Interviewer: What stands out at this site on the target, an archaeal formimidoyltetrahydrofolate cyclodeaminase?

Designer: A phenylalanine that presents its ring from a helix, with hydrophobic and positively charged side chains nearby. Every structure and change in binding we discuss is computed, not measured.

Interviewer: Here is the target sequence: MGPKGGLSMSWIDMKMIDFQASLASRAATPGGGTVSAVALGQSAALVAMVTELTIGNDKWREGWEISKSAKIKADHVMLQTNDLADDDSKAFDQVMGAFKLPKSNDIEMAARRESIRQATLEAAEVPYKTATLAIELLKEILPLSEYCNANAISDVGVATLLATAGCKGALFNVEINLNSLPVELGQDMRSNIPYISEECRAISKEIMHIVKSRL

And here is the starting design, a 63-residue minibinder: MSEEEKLIEEFVAELREELKRMKANGASEDEILAAAIREYQEFAQRNDVKLPLDDFADRVFKF

Backbone model:
Amino acid sequence: MGPKGGLSMSWIDMKMIDFQASLASRAATPGGGTVSAVALGQSAALVAMVTELTIGNDKWREGWEISKSAKIKADHVMLQTNDLADDDSKAFDQVMGAFKLPKSNDIEMAARRESIRQATLEAAEVPYKTATLAIELLKEILPLSEYCNANAISDVGVATLLATAGCKGALFNVEINLNSLPVELGQDMRSNIPYISEECRAISKEIMHIVKSRL
Amino acid sequence: MSEEEKLIEEFVAELREELKRMKANGASEDEILAAAIREYQEFAQRNDVKLPLDDFADRVFKF
Repeated sequence: MGPKGGLSMSWIDMKMIDFQASLASRAATPGGGTVSAVALGQSAALVAMVTELTIGNDKWREGWEISKSAKIKADHVMLQTNDLADDDSKAFDQVMGAFKLPKSNDIEMAARRESIRQATLEAAEVPYKTATLAIELLKEILPLSEYCNANAISDVGVATLLATAGCKGALFNVEINLNSLPVELGQDMRSNIPYISEECRAISKEIMHIVKSRL
Repeated sequence: MSEEEKLIEEFVAELREELKRMKANGASEDEILAAAIREYQEFAQRNDVKLPLDDFADRVFKF
């Protein structure tokens, strides 16, 4: 079931209290993958706020070009995460749809097996995109943390924590879906997960050191 | 049988009873299916079980 039932509205269009109620319910969606995308979007929103507090303030002129770059990425990430939050729910619905395919004979059983595998592979690809976008945002946050308006440095810290949670939460869901597949499927994602995880950890650590030095 | 197969059989048996209880309590077909998928994925991750989801589906929904 998608957001707001059959109205084709995105999760991000809900009142926050209603989204939280949906997340807290027994409903199959939204779940952790959706929340990871939302957290990344909130990180991007904080990045955009930091850039607004930096650009045009002569005291922080050295940070203007870095901030313009971060703003472009943040705007892109916010738009993508709105879609990714919805895509996470749709991907789970597609897995359920594959389970419902007929299995009355060997031909149907083989087709159903392939559909379940393909839907599960696609369900891994959604959070994989969330994780890679989180890395892209963190790469912009790093120089921003050095040169932004110092009065916004704690918001950079919060943005970093949210992007990290989005990345790590998304990778968790990638792994769960890949573990549901034969090992020969999803090899590109499987091979990249350790590198994305390590890059997330390393960049986040570096940003937090800078943030703490500027508090 | 292997320890992994015993673990899977125990999980499947417990899951079937839970799904029956959910149906008896008015859960929809979609709610039951979603629970089965999510519970298996968590079980497999927690126990390092490598049975693909489609093979699991054959074990639980043969009734």

How do they meet?

Designer: The phenylalanine is the target's F99, touched by the binder's L33, L53, A57 and F61. The binder's second helix runs past target residues F92, M96, K100 and I176, while its third faces R112, R113, I116 and R117.

Interviewer: My colleague thinks L33Y, in the binder's second helix, binds more poorly than the start. Is that so?

Designer: No, predicted binding is comparable. Tyrosine lies against the target's M96, F99 and K100, as leucine does, and the binder's I37 and F56 pick up contacts with V95 and F99, respectively. The ring seems to fit here without adding anything, so the start remains the working design.

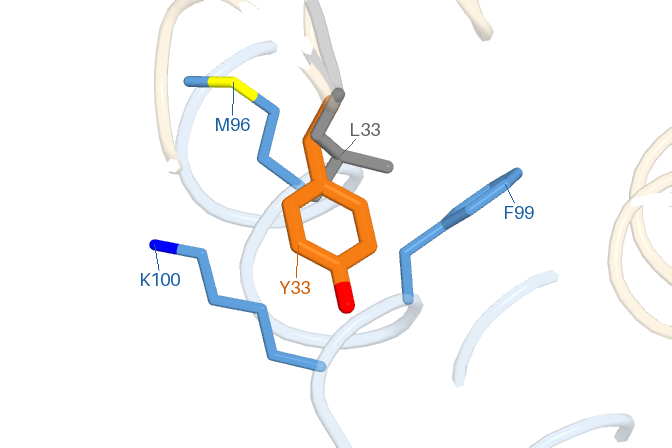
L33Y beside the target's M96, F99 and K100, with the old side chain gray, the new one orange and target residues blue. These views use one predicted model apiece and draw its polar contacts as dashes; the text follows the consensus of the predictions, so the two can differ.

Interviewer: Is A34P+E42F+Q45E, all in that helix, deleterious to binding?

Designer: Yes, severely so in the prediction. P34 adds the target's A28 and M96 to alanine's contact with F92, but the binder's I37 and R38 lose hold of F92. F42 gives up a faint contact with the target's I176. E45 also leaves I176, hydrogen-bonding to N179 but sitting near the like-charged E175. Proline may distort the helix and the acids may repel, though neither effect is isolated.

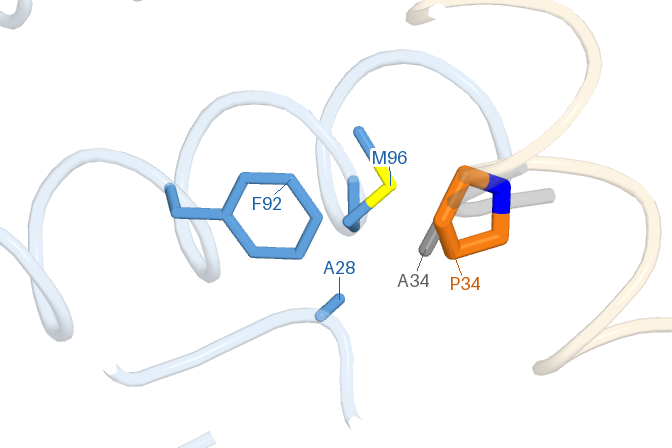
A34P with the target's A28, F92 and M96.

Interviewer: Imagine a version differing only by D30V+A34F+D54I. How would its affinity compare?

Designer: Predicted affinity is far lower. In the working design, D30 and D54 form salt bridges with the target's K100 and R117, and little A34 sits against F92. This variant removes both charges and adds bulk beside F92. It cannot be placed reliably on the target, so I can't apportion the blame.

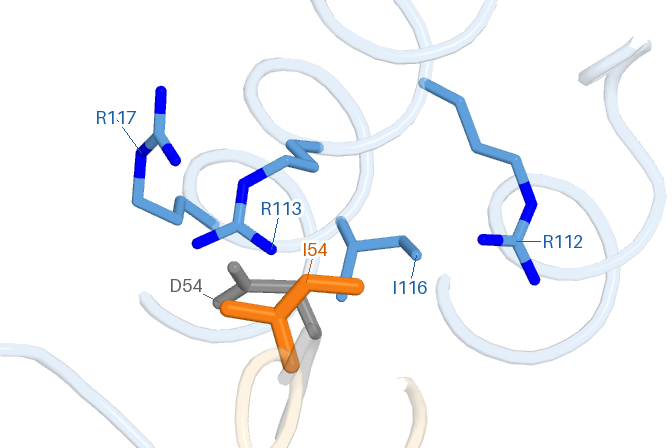
D54I with the target's R112, R113, I116 and R117.

Interviewer: If we introduce Q41H in the second helix, should we expect improvement?

Designer: Yes, binding is expected to improve. Histidine keeps glutamine's contact with the target's I176 but drops its hydrogen bonds to N177 and S180. Elsewhere, the binder's E29 reaches K100, Y40 reaches S180 and F56 reaches F99, while R38 lets go of A28 and F92, and I37 of M96. Perhaps a flat ring lets the helix settle better, though the contacts give no clear cause. Q41H joins the working design.

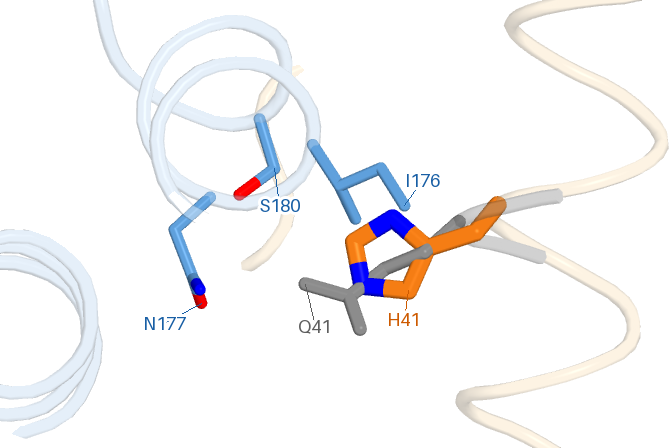
Q41H with the target's I176, N177 and S180.

Interviewer: Is my colleague right that E29Q+D30Y+L33E binds more poorly than the working design?

Designer: Yes, far more poorly by prediction, and no dependable bound arrangement emerges. E29 and D30 normally meet the target's K100, and both lose their charge. Meanwhile, an acid replaces the leucine covering M96 and F99. Burying a charge there is plausibly costly, but the mutations come together.

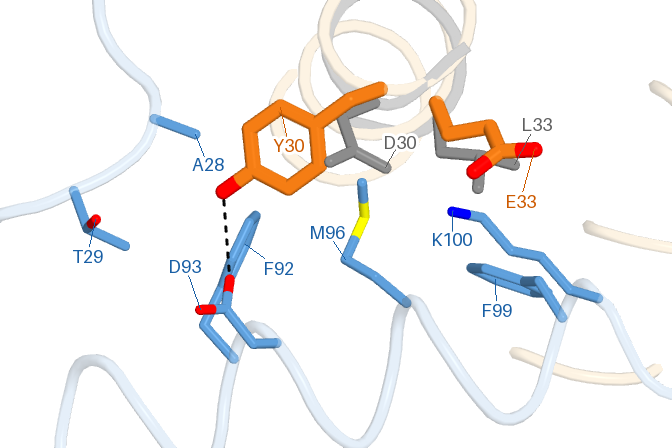
D30Y and L33E with target residues including F92, M96, F99 and K100.

Interviewer: Does K62A, in the binder's tail, harm binding?

Designer: No, it is modelled as neutral. Lysine only grazes the target's K103, and alanine makes no lasting contact, so there is apparently little to lose. We keep the lysine.

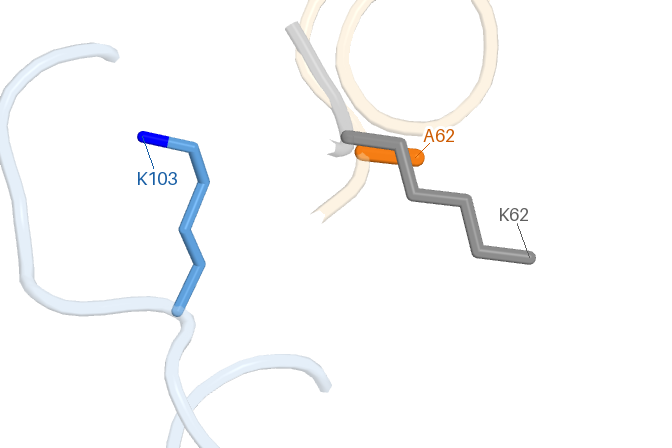
K62A near the target's K103.

Interviewer: Suppose the only change is L53T, at the start of the third helix. What happens to affinity?

Designer: Computed affinity falls sharply. Leucine spans the target's F99 and I116, while its backbone hydrogen-bonds to the backbone of S180. Threonine still touches F99 and hydrogen-bonds to S180, but loses I116 and that backbone pairing. The neighboring binder residue D54 also loses close packing against R117. A short, polar side chain probably underfills this hydrophobic space.

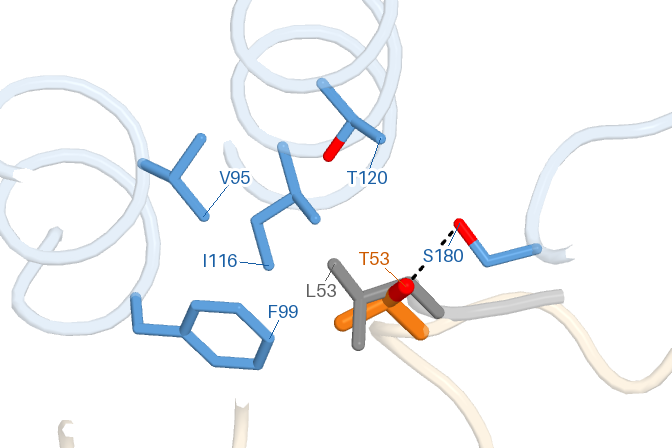
L53T with the target's V95, F99, I116, T120 and S180.

Interviewer: Should we expect L33P to improve the binder?

Designer: No, expect a large decline. Proline retains the target's M96 but loses F99 and K100, and the binder's I37 regaining M96 doesn't compensate. Proline also lacks the backbone hydrogen that helps hold a helix together, so lost coverage and distortion may both contribute.

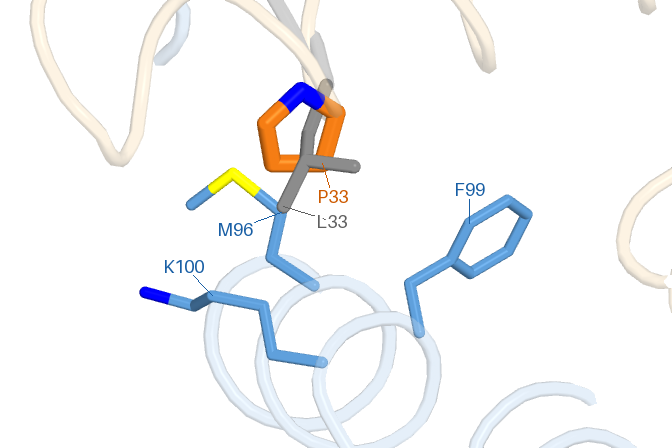
L33P with the target's M96, F99 and K100.

Interviewer: My colleague suspects H41Y+L53N+D54W weakens binding. What is your opinion?

Designer: The prediction agrees, and the loss is large. The variant changes the ring against the target's I176, puts a polar amide where leucine meets F99 and I116, and removes the acid paired with R117. Its position on the target is too uncertain to describe new contacts. L53T makes me suspect the asparagine, but that is inference.

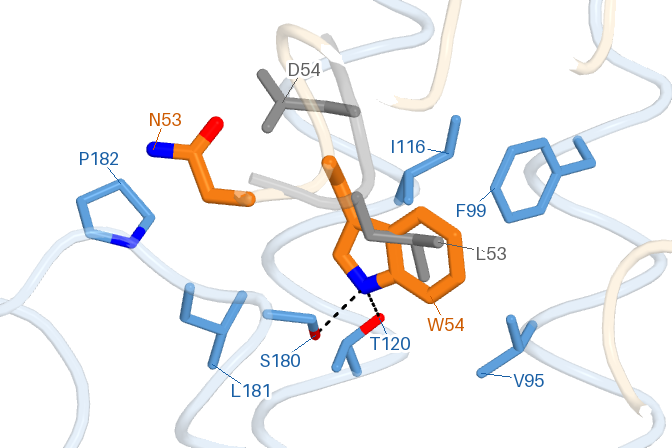
D54W and L53N with target residues including F99, I116, T120 and S180.

Interviewer: Is L33Y deleterious now that the working design carries H41?

Designer: Yes, strongly deleterious in this prediction. Tyrosine still touches the target's M96, F99 and K100. The binder's I37 regains M96, and F61 trades its backbone hydrogen bond to K103 for packing against it. Those shifts don't explain so large a drop. A mutation that looks harmless in one background need not stay harmless in another.

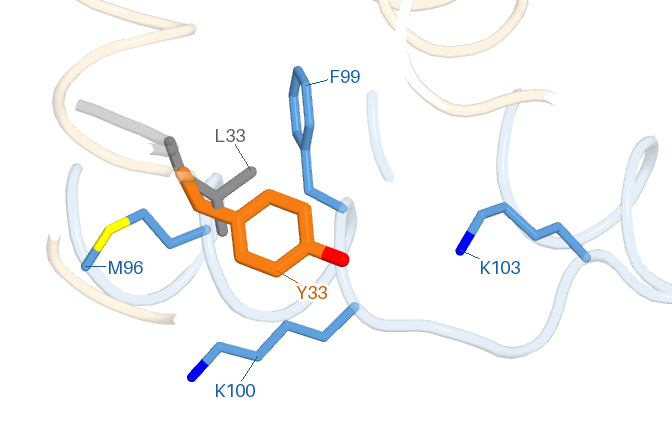
L33Y with the target's M96, F99, K100 and K103.

Interviewer: Picture a version with just P52T, in the loop before the third helix. How does it compare?

Designer: It has higher predicted affinity. In the working design, proline only brushes the target's S180 and P182, whereas threonine rests against L181 and P182. The binder's F61 loses its backbone hydrogen bond to K103. Releasing proline's constraint may let the two loops fit more closely. P52T is carried forward.

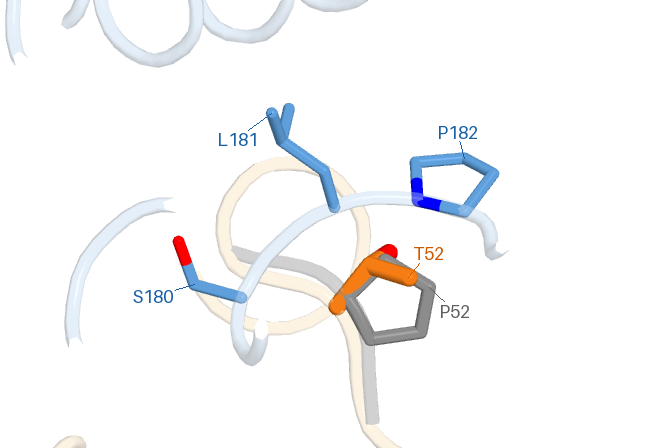
P52T with the target's S180, L181 and P182.

Interviewer: If we add H41W, should the binder improve?

Designer: No, expect no meaningful change. Tryptophan keeps the target's I176, reaches F92 and hydrogen-bonds to S180, while the binder's A34 gains A28 and T52 gains S180. There seems to be room for a larger ring, but more contact doesn't guarantee better predicted binding. Histidine stays.

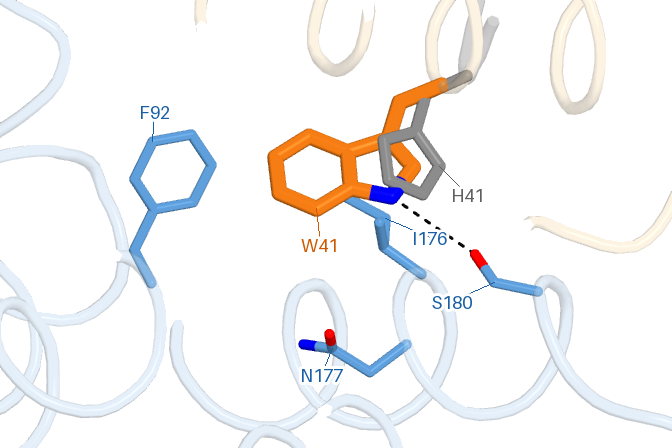
H41W with the target's F92, I176, N177 and S180.

Interviewer: Is it true, as my colleague thinks, that L53Y binds more poorly than the working design?

Designer: Yes, predicted binding is much weaker. Tyrosine keeps the target's F99 and I116 and the backbone bond to S180, and also presses against T120 and S180. But its binder neighbors suffer: T52 loses P182, and D54 loses packing against I116 and R117. With threonine apparently too small and tyrosine too bulky, this space seems sized for leucine.

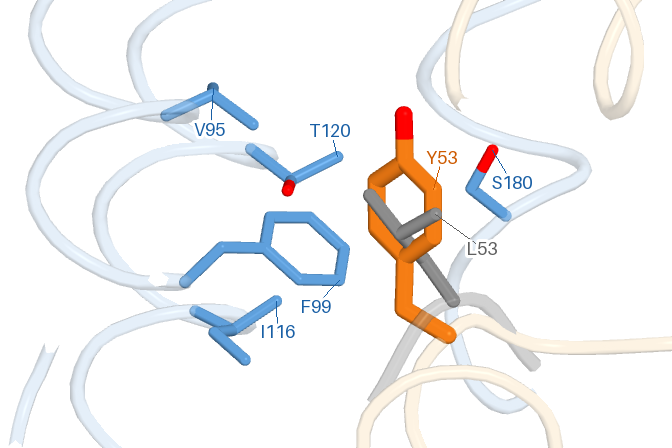
L53Y with the target's V95, F99, I116, T120 and S180.

Interviewer: Is L33I+A44K+F56M, spanning the second and third helices, detrimental?

Designer: No, it is predicted to be advantageous, and it becomes the working design. I33 keeps leucine's contacts with the target's M96, F99 and K100, and M56 takes over from phenylalanine against F99. Where alanine has no steady partner, the longer K44 hydrogen-bonds to the target's N179 backbone. That bond or a better hydrophobic fit could help, but no single mutation can take the credit.

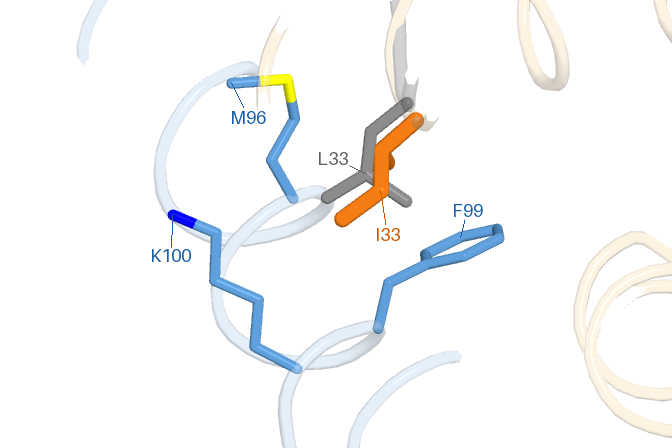
L33I with the target's M96, F99 and K100.

Interviewer: Imagine changing only A35Y+K50D+D55Q. Where does affinity land?

Designer: Roughly where it is, according to the prediction. These positions lie in the binder's second helix, the following loop and the third helix, and none holds a steady target contact before or after. That probably explains the indifference, although T52 does gain the target's S180. We leave them out.

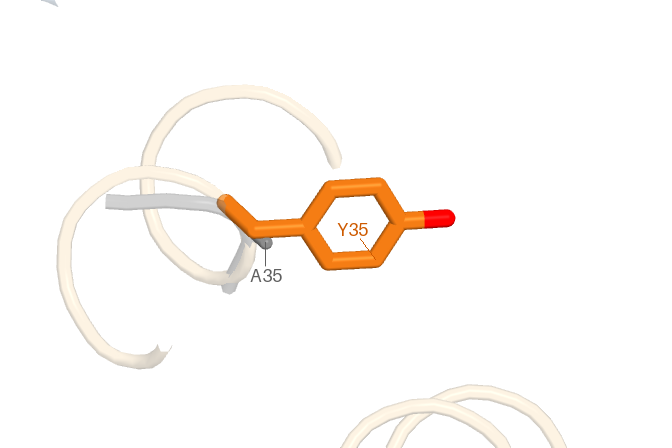
A35Y, with no target residue close enough to be drawn.

Interviewer: Should we expect a gain from D30N?

Designer: No, predicted binding hardly moves. Aspartate's salt bridge with the target's K100 becomes a hydrogen bond from asparagine. A polar partner of similar shape seems sufficient, even without the charge. The working design keeps D30.

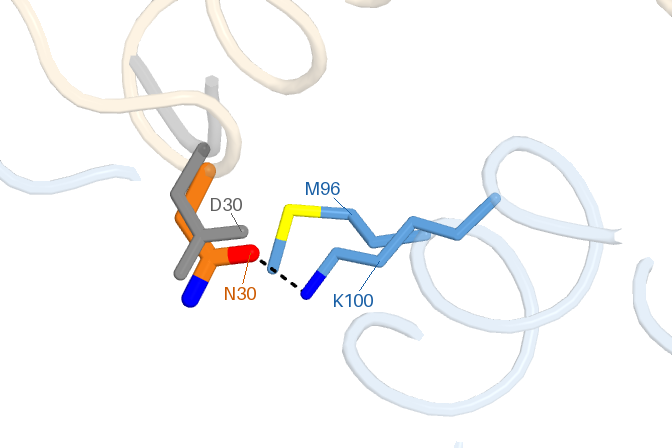
D30N with the target's M96 and K100.

Interviewer: My colleague expects I33T to bind more poorly. Do you agree?

Designer: Yes, it is modelled as weaker. Threonine still touches the target's M96 and F99 but no longer reaches K100. It branches like isoleucine, yet is shorter and carries a hydroxyl, so it probably covers this greasy surface less well. Isoleucine stays.

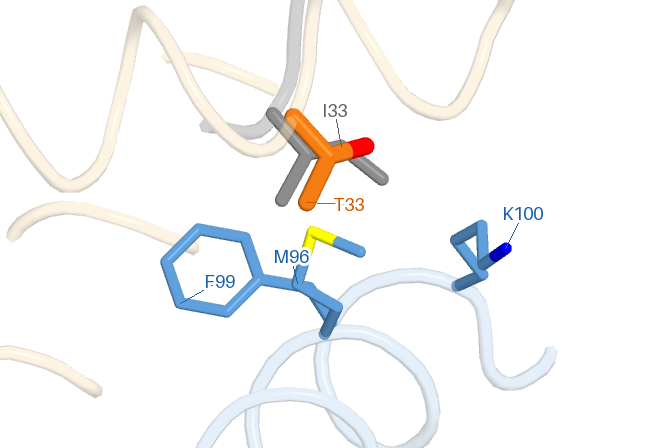
I33T with the target's M96, F99 and K100.

Interviewer: Which design is best overall?

Designer: The one carrying L33I+Q41H+A44K+P52T+F56M. It is predicted to bind far better than the start, with a confidently modelled interface. Its sequence is: MSEEEKLIEEFVAELREELKRMKANGASEDEIIAAAIREYHEFKQRNDVKLTLDDMADRVFKF

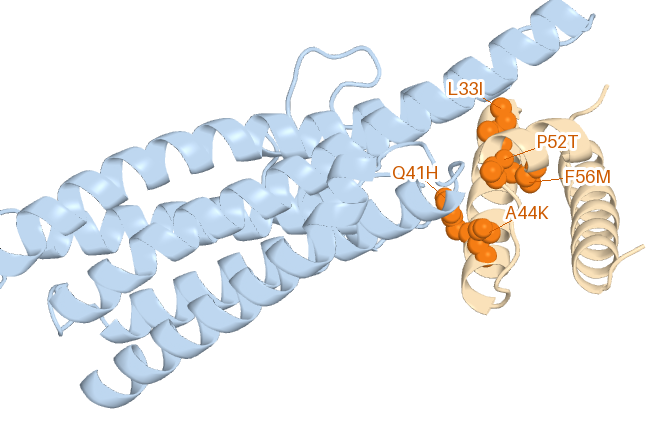
The final complex, with the target pale blue, the binder pale orange and side chains that differ from the start as orange spheres.

Interviewer: So what does this target want from a binder?

Designer: The predictions favor a hydrophobic cluster around the target's F99, supplied by binder residues I33, I37, L53, M56, A57 and F61. Position 53 does best with leucine, bridging F99 and I116 with its backbone paired to S180. Position 33 suits isoleucine or leucine across M96, F99 and K100.

Beside that cluster, they favor histidine or tryptophan at 41 against the target's I176, and threonine at 52 against L181 and P182. Lysine at 44 reaches the N179 backbone, though its own contribution is unknown. At the rim, aspartate or asparagine at 30 serves K100, while D54 and D58 pair with the target's arginines, their separate worth untested. Positions 35, 50, 55 and 62 appear tolerant.

They argue against proline or threonine at 33, where tyrosine is also unreliable, against threonine or tyrosine at 53, and against replacing several interface residues at once with very different chemistry.